Engineer: The target is a DUF4325 domain-containing protein from Candidatus Nitrosocosmicus oleophilus.

Target sequence: MIAIHVIFIRDFISEDLKIKKSAATLVEKLIEDIPSNDIIIDFSNVNSITPEFVHQYLISKRKIKKEIHEVNLPSYVESIISKAQKSIKVT

Starting antibody Fv, numbered sequentially along each chain: VH: EVQLQESGPSLVKPSQTLSLTCSVTGDSSTLELYNWIRKFPGNKLEYMGYIGLFGHTRYNPSLESRISITRDTSKNQYYLQLNSVTTEDTATYFCARRYGGLYFDYWGQGTTLTVSS VL: QAVVTQESALTTSPGETVTLTCRSSTGASRGLYQANWVQEKPDHLFTGLIGGTSYRFPGVPARFSGSLIGDKAALTITGAQTEDEAIYFCALRYDTVLVFGGGTKLTVL

Here is the predicted structure of the unmutated complex.
């Protein structure tokens, strides 16, 4: 049996990740309902990501108990995620 | 309990625009993707495209210049528009629901379209 | 341009285990984790069976299972029944959409 589930984030949201509600829905509803504890989120063909999306995405990940692994992140997106993680610690 | 029903014309002339409606009844988790798929004479299936959770669309590249998928969430209806049809667009058209990027859970019964002069 | 290949026809008998396969011309990829299996019975009756390669729609009988075998997606029917006679299509994710195979006609005699 396959214990890992792969999500292509562009398939569910868009190539421009900017809406906070879409981040919450993806993680807190869609991913939470998948009957696998190990999820790969593939960021292939994502054009842009906003700090607001990333902030909500990281907050929403804290609410669930699944192992989420991001792959194919562009380097500029990794910088945005790192900055957002520092911001969440202050709040 | 969940039902999908396609409706629209059965005959369209070349160069016209095909417009089809998928009407959906029954429960929804709001995590569904709504897809259009067609079956040609000769039993070949072609995935046409879908509309996602937040209204974004993705289309088969072979159709991208001619296809539009839209929705009216208040009526729970999903629409297919295909411009500039030719006889090669003769097929049975299905709408199908896909749960959360996993399986197709419900299919419509299909509607047959003939493109003929 | 991806081509998804399936056996054109298979014959089995009631009670037997049969496996249908589905292969992409582009080989193994993460799209194999997105394999879908659908069943077509006469008068265009389509039923989804498996998605996400191994996740069965809850209304589908337990005798249907999905897996990976090497670079192929596989549908296994354990204990085939006469009502399982149908055409089985697989679809693999390629780029942004699914690509269907040509279908396997399963005969149960």
């Amino acid at each position: 049996m396959i214990a890992i589930h792969v999500i292509f984030i562009r398939d569910f949201i868009s190539e421009d990740l900017k809406i906070k509600k879409s981040a919450a829905t993806l993680v807190e509803k869609l991913i939470e309902d998948i009957p696998s504890n190990d999820i790969i989120i593939d960021f292939s063909n994502v054009n842009s990501i906003t700090p607001e999306f990333v902030h909500q995405y990281l907050i929403s990940k804290r609410k669930i108990k699944k192992e989420i692994h991001e792959v194919n992140l562009p380097s500029y997106v990794e910088s945005i995620i790192s900055k957002a993680q520092k911001s969440i610690k202050v709040t | 309990e969940v039902q999908l029903q396609e409706s629209g014309p059965s005959l369209v002339k070349p160069s016209q625009t095909l417009s089809l409606t998928c009407s959906v009844t029954g429960d929804s988790s709001t995590l569904e993707l709504y897809n259009w798929i067609r079956k040609f004479p000769g039993n070949k299936l072609e995935y046409m495209g879908y509309i996602g959770l937040f209204g974004h669309t993705r289309y088969n590249p072979s159709l991208e210049s001619r296809i539009s998928i839209t929705r009216d969430t208040s009526k729970n209806q999903y629409y297919l528009q295909l411009n500039s049809v030719t006889t090669e667009d003769t097929a049975t058209y299905f709408c199908a629901r896909r749960y959360g990027g996993l399986y197709f859970d419900y299919w419509g019964q299909g509607t047959t379209l003939t493109v003929s002069s | 341009q991806a081509v998804v290949t399936q056996e054109s026809a298979l014959t089995t008998s009631p009670g037997e285990t049969v496996t249908l396969t589905c292969r992409s011309s582009t080989g193994a990829s993460r799209g194999l984790y997105q394999a879908n299996w659908v069943q077509e019975k006469p008068d265009h009756l389509f039923t989804g069976l498996i998605g996400g390669t191994s996740y069965r729609f809850p209304g589908v009988p337990a005798r249907f299972s999905g897996s990976l075998i090497g670079d192929k997606a596989a549908l296994t029917i354990t204990g085939a029944q006469t009502e399982d006679e149908a055409i089985y299509f697989c679809a693999l994710r390629y780029d942004t959409v699914l690509v269907f195979g040509g279908g396997t006609k399963l005969t149960v005699l």

Analyst: All structures and binding changes here are computational predictions, not measurements.

Engineer: What does VL Y33G do in CDR-L1?

Analyst: It is predicted to weaken binding. The tyrosine rests against V6, on a target strand, and the glycine candidate cannot be placed with confidence. Glycine removes the side chain and loosens the backbone, either of which could cost the loop its hold on this hydrophobic spot.

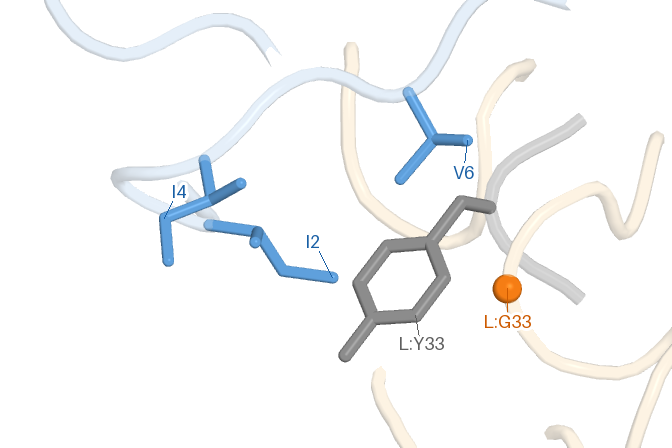
VL Y33G near target I2, I4 and V6, with the old side chain in gray, the new in orange and target residues in blue. Here and below, any dashes link polar atoms that lie close in one sampled model; the text goes by what most predictions agree on, which may be fewer bonds.

Engineer: And VH F54I, in CDR-H2?

Analyst: Predicted affinity decreases. The phenylalanine lies against S22 and T25 on a target helix, while isoleucine yields no reliable pose. Both are hydrophobic, so shape may be the issue: a short, branched side chain may not cover the helix as a flat ring does.

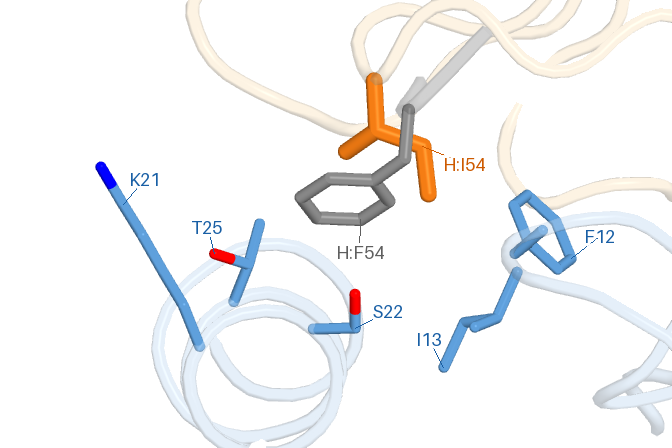
VH F54I with target F12, S22 and T25.

Engineer: How does VL R93Q fare in CDR-L3?

Analyst: The modelled interface deteriorates sharply. The arginine packs against target F8 and forms a salt bridge with D11. The glutamine candidate's placement is uncertain, but a shorter, neutral side chain cannot supply that charge pairing.

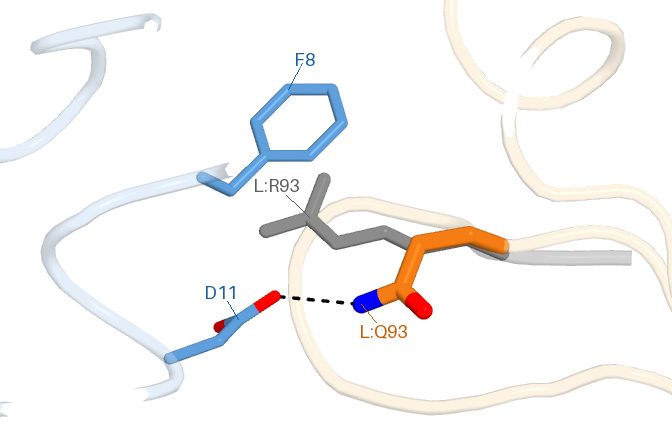
VL R93Q with target F8 and D11.

Engineer: What about VL R93Y?

Analyst: It is predicted to be damaging too, though less so than glutamine, and again the pose is unreliable. A ring might preserve some packing on target F8, but neither replacement offers D11 a positive charge. The starting design remains the current lead.

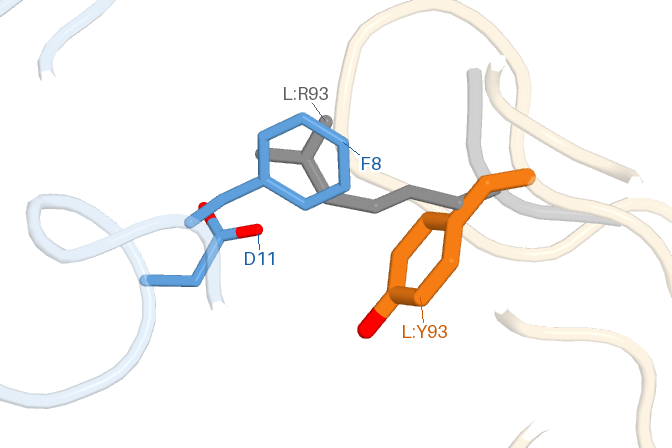
VL R93Y with target F8 and D11.

Engineer: Back in CDR-L1, what happens with VL Y33L?

Analyst: Predicted affinity is essentially unchanged. Leucine touches target V6 just as tyrosine does. Taken with the glycine result, this suggests that hydrophobic bulk matters here, while the ring and hydroxyl are dispensable. The current lead keeps its tyrosine.

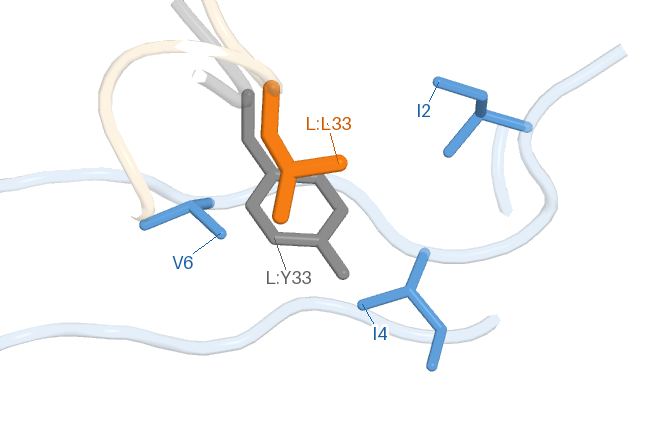
VL Y33L with target I2, I4 and V6.

Engineer: What is the effect of VH G101T, in CDR-H3?

Analyst: The modelled interaction gets weaker, so glycine stays. It only grazes target H5 and F12, and threonine gives no dependable pose, so the contacts do not explain the loss. Threonine's hydroxyl or its branching next to the backbone may be a poor fit.

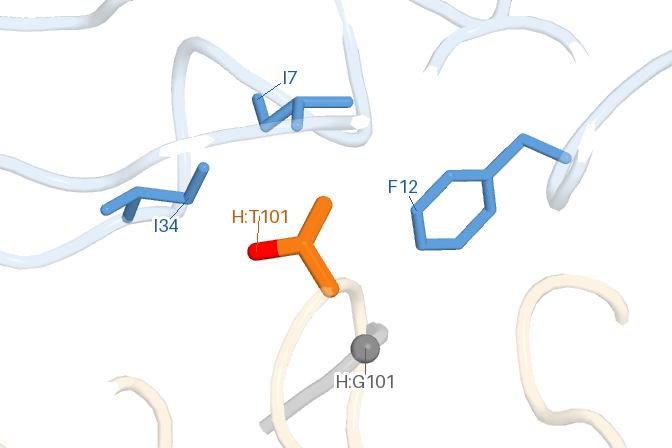
VH G101T with target I7, F12 and I34.

Engineer: And VL Y55A, in CDR-L2?

Analyst: It is predicted to be tolerated, with no real gain, so it is not carried forward. Alanine still touches P35, in a target loop, as tyrosine does. The large ring apparently adds little at this stage.

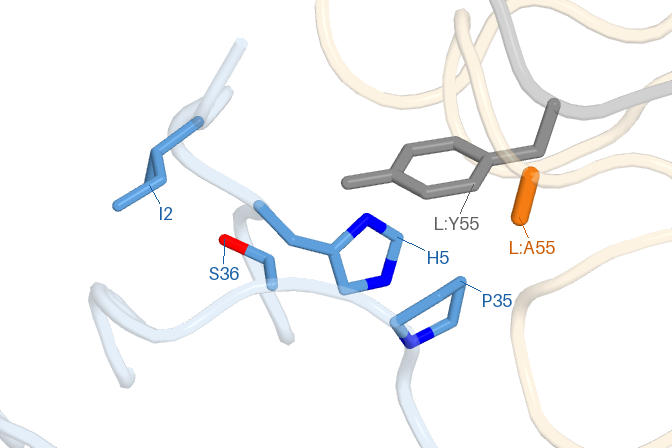
VL Y55A with target H5, P35 and S36.

Engineer: What does VH R58N do in CDR-H2?

Analyst: Predicted affinity increases, and this candidate becomes the current lead. The arginine forms a salt bridge with target E15, packs against R10 and hydrogen bonds to its backbone, but it also puts a positive charge beside R10's own. Neutral asparagine gives up the salt bridge and still hydrogen bonds to R10. Relief of repulsion plausibly outweighs the lost pairing. Elsewhere, VL T96 gains contact with target N45, and VH L33 loses its packing on F12.

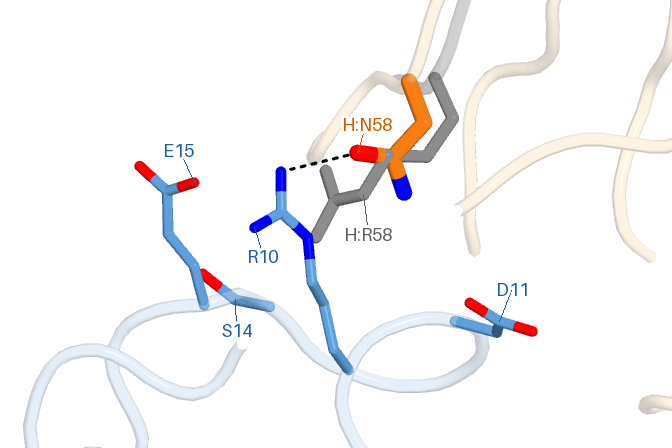
VH R58N with target R10, D11 and E15.

Engineer: In the same loop, how about VH L53P?

Analyst: It is predicted to strengthen binding, and it joins VH R58N in the current lead. Proline packs against target F12 as leucine does, and the neighboring VH F54 now reaches F12 too, although VL R30 loses touch with target V71. Proline restricts the backbone, so it may hold the loop in a shape that wraps the exposed aromatic ring better.

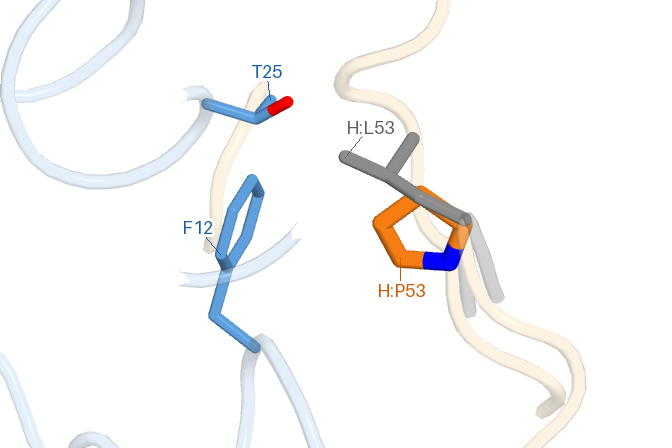
VH L53P with target F12 and T25.

Engineer: What comes of VL G52S, in CDR-L2?

Analyst: The modelled interaction stays about the same, and the current lead stands. Glycine brushes target H5, and serine brushes both H5 and V6. There seems to be room for a small side chain, but it makes no substantial contact.

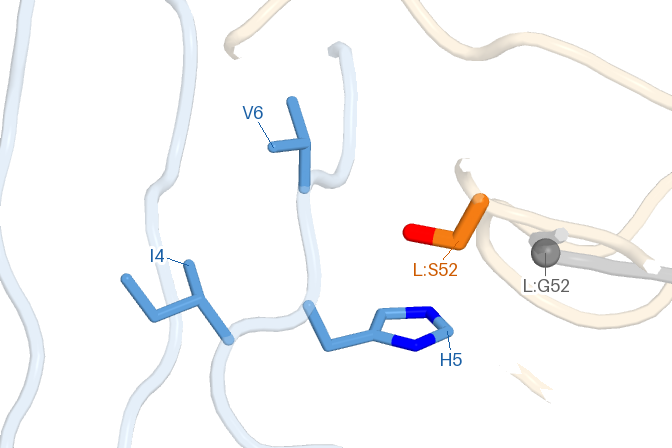
VL G52S with target I4, H5 and V6.

Engineer: And VH L31F, in CDR-H1?

Analyst: Predicted affinity decreases greatly. In the current lead, leucine sits against target F12, K29 and L30. Phenylalanine keeps K29 and L30 but trades F12 for T25. VH L33 regains F12, yet VH F54 loses it, VH Y99 leaves target L30, and VH L102 leaves target I34. The larger, rigid ring probably fits this space badly and disturbs the surrounding packing, so leucine stays.

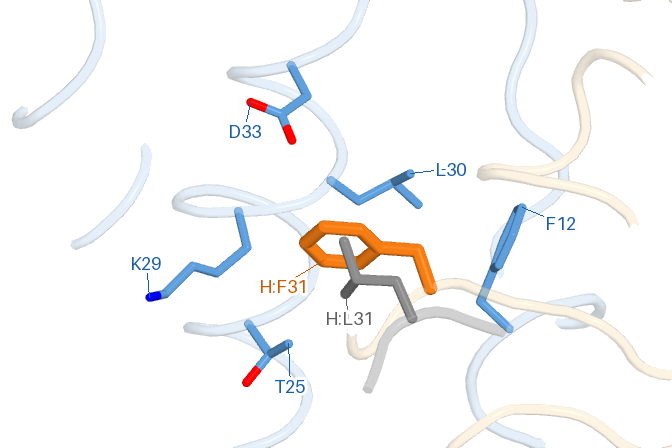
VH L31F with target F12, T25, K29 and L30.

Engineer: What does VL T96Y do in CDR-L3?

Analyst: The modelled interface is about as good as before. In the current lead, threonine touches target R10, and tyrosine reaches both R10 and N45. Extra contact with these polar residues appears to be worth little, and the mutation is not kept.

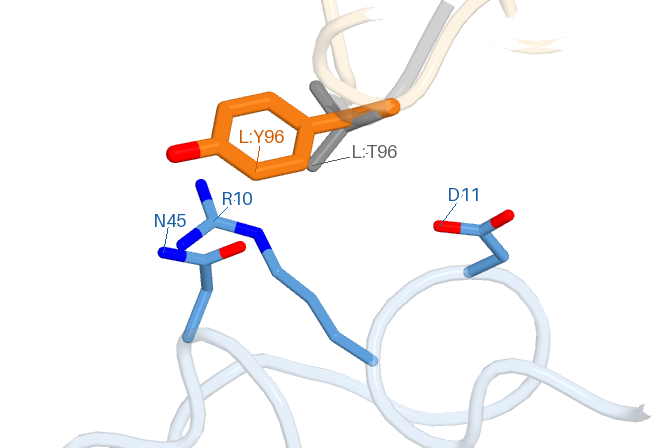
VL T96Y with target R10 and N45.

Engineer: How does VL Q34P fare in CDR-L1?

Analyst: It is predicted to be tolerated, though the current lead keeps glutamine. Proline retains the packing on target F8 but loses the hydrogen bond to the V6 backbone. Also gone are the salt bridge from VL R30 to target D42, and the packing of VL Y33 on V6 and VH L102 on H5. The contacts do not explain why these losses cost so little.

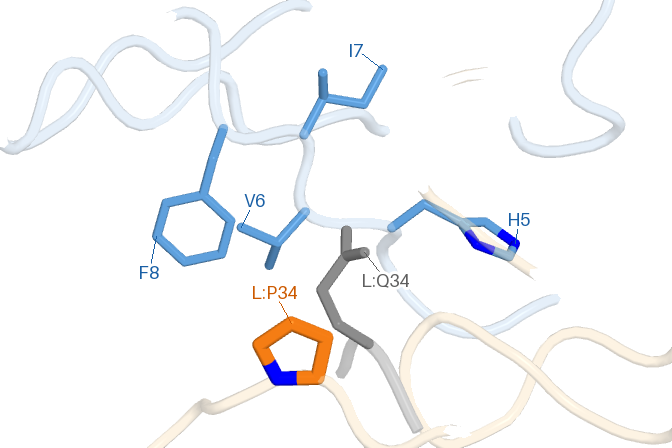
VL Q34P with target H5, V6 and F8.

Engineer: And VH L33P, in CDR-H1?

Analyst: The modelled interaction gets much weaker, so the current lead is unchanged. Leucine only skims target D11 and F12. Proline packs on F12, but the whole pose shifts: VH L31 loses F12, VH Y99 loses target L30, and VH Y50 swaps its hydrogen bond to the D11 backbone for a different one to that residue. Proline's backbone constraint may distort the loop, at a cost that its new contact cannot repay.

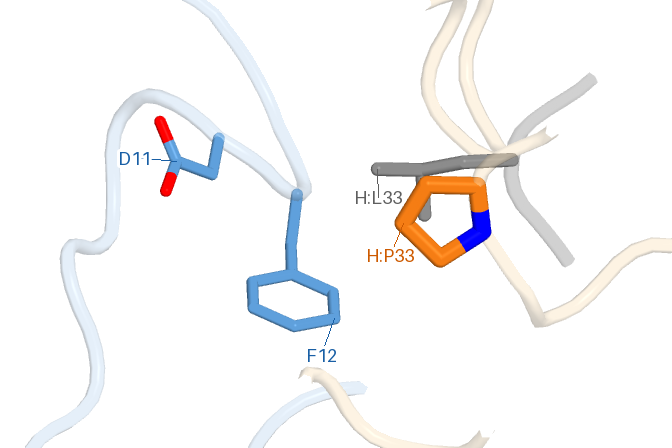
VH L33P with target D11 and F12.

Engineer: What about VH G101L, in CDR-H3?

Analyst: The modelled interface improves, making this the current lead. Glycine has no consistent target contact by now, whereas leucine packs against D11 and F12. VH L33 also returns to F12, while packing is lost between VH Y50 and D11, VH Y99 and L30, and VH L102 and H5. Leucine probably fills a gap beside F12 that the shorter, polar threonine could not use, although threonine was tried in the starting design, so the comparison is imperfect.

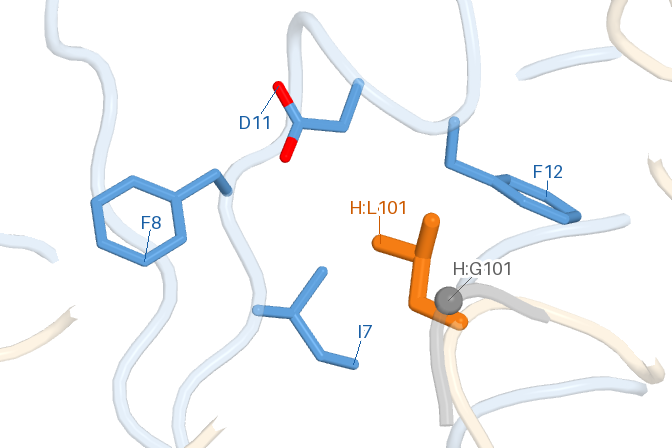
VH G101L with target F8, D11 and F12.

Engineer: Which design comes out best overall?

Analyst: The one carrying VH L53P+R58N+G101L, with predicted affinity far above the start and a confidently modelled interface.

Final sequence: VH: EVQLQESGPSLVKPSQTLSLTCSVTGDSSTLELYNWIRKFPGNKLEYMGYIGPFGHTNYNPSLESRISITRDTSKNQYYLQLNSVTTEDTATYFCARRYGLLYFDYWGQGTTLTVSS VL: QAVVTQESALTTSPGETVTLTCRSSTGASRGLYQANWVQEKPDHLFTGLIGGTSYRFPGVPARFSGSLIGDKAALTITGAQTEDEAIYFCALRYDTVLVFGGGTKLTVL

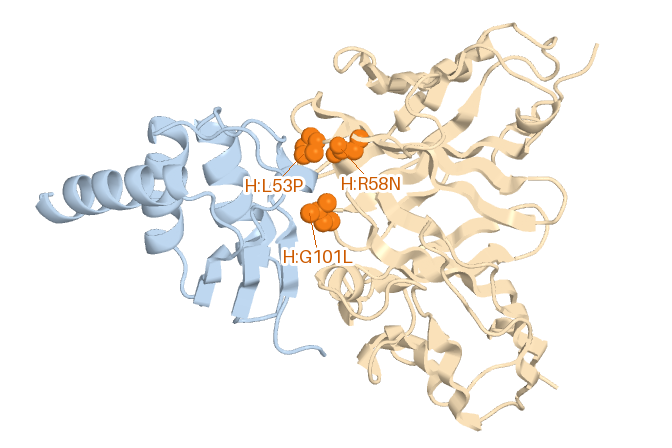
The whole final complex, with the target in pale blue, the binder in pale orange and side chains that differ from the start as orange spheres.

Engineer: So what does this target want from a binder?

Analyst: The predictions favor a close hydrophobic fit around target F12, provided by VH L31, L33, P53, F54 and L101. Shape appears to count as well as hydrophobicity: leucine at VH 31 and 101, proline at VH 53, and an aromatic ring at VH 54, which also covers target S22 and T25.

They also favor arginine at VL 93, spanning target F8 and D11, a neutral hydrogen-bonding residue at VH 58 near target R10, and hydrophobic bulk at VL 33 against target V6. In the final model, VH Y50 hydrogen bonds to the target backbone at D11, VH H56 to the backbone at D11 and I13, and VH Y99 to D33, though none of these binder residues was varied. VL 34, 52, 55 and 96 each accept the substitution tried with little predicted change.

The predictions argue against removing the charge at VL 93, putting a positive charge at VH 58 or stripping VL 33 to glycine. Around target F12, they disfavor phenylalanine at VH 31, proline at VH 33, isoleucine at VH 54 and threonine at VH 101.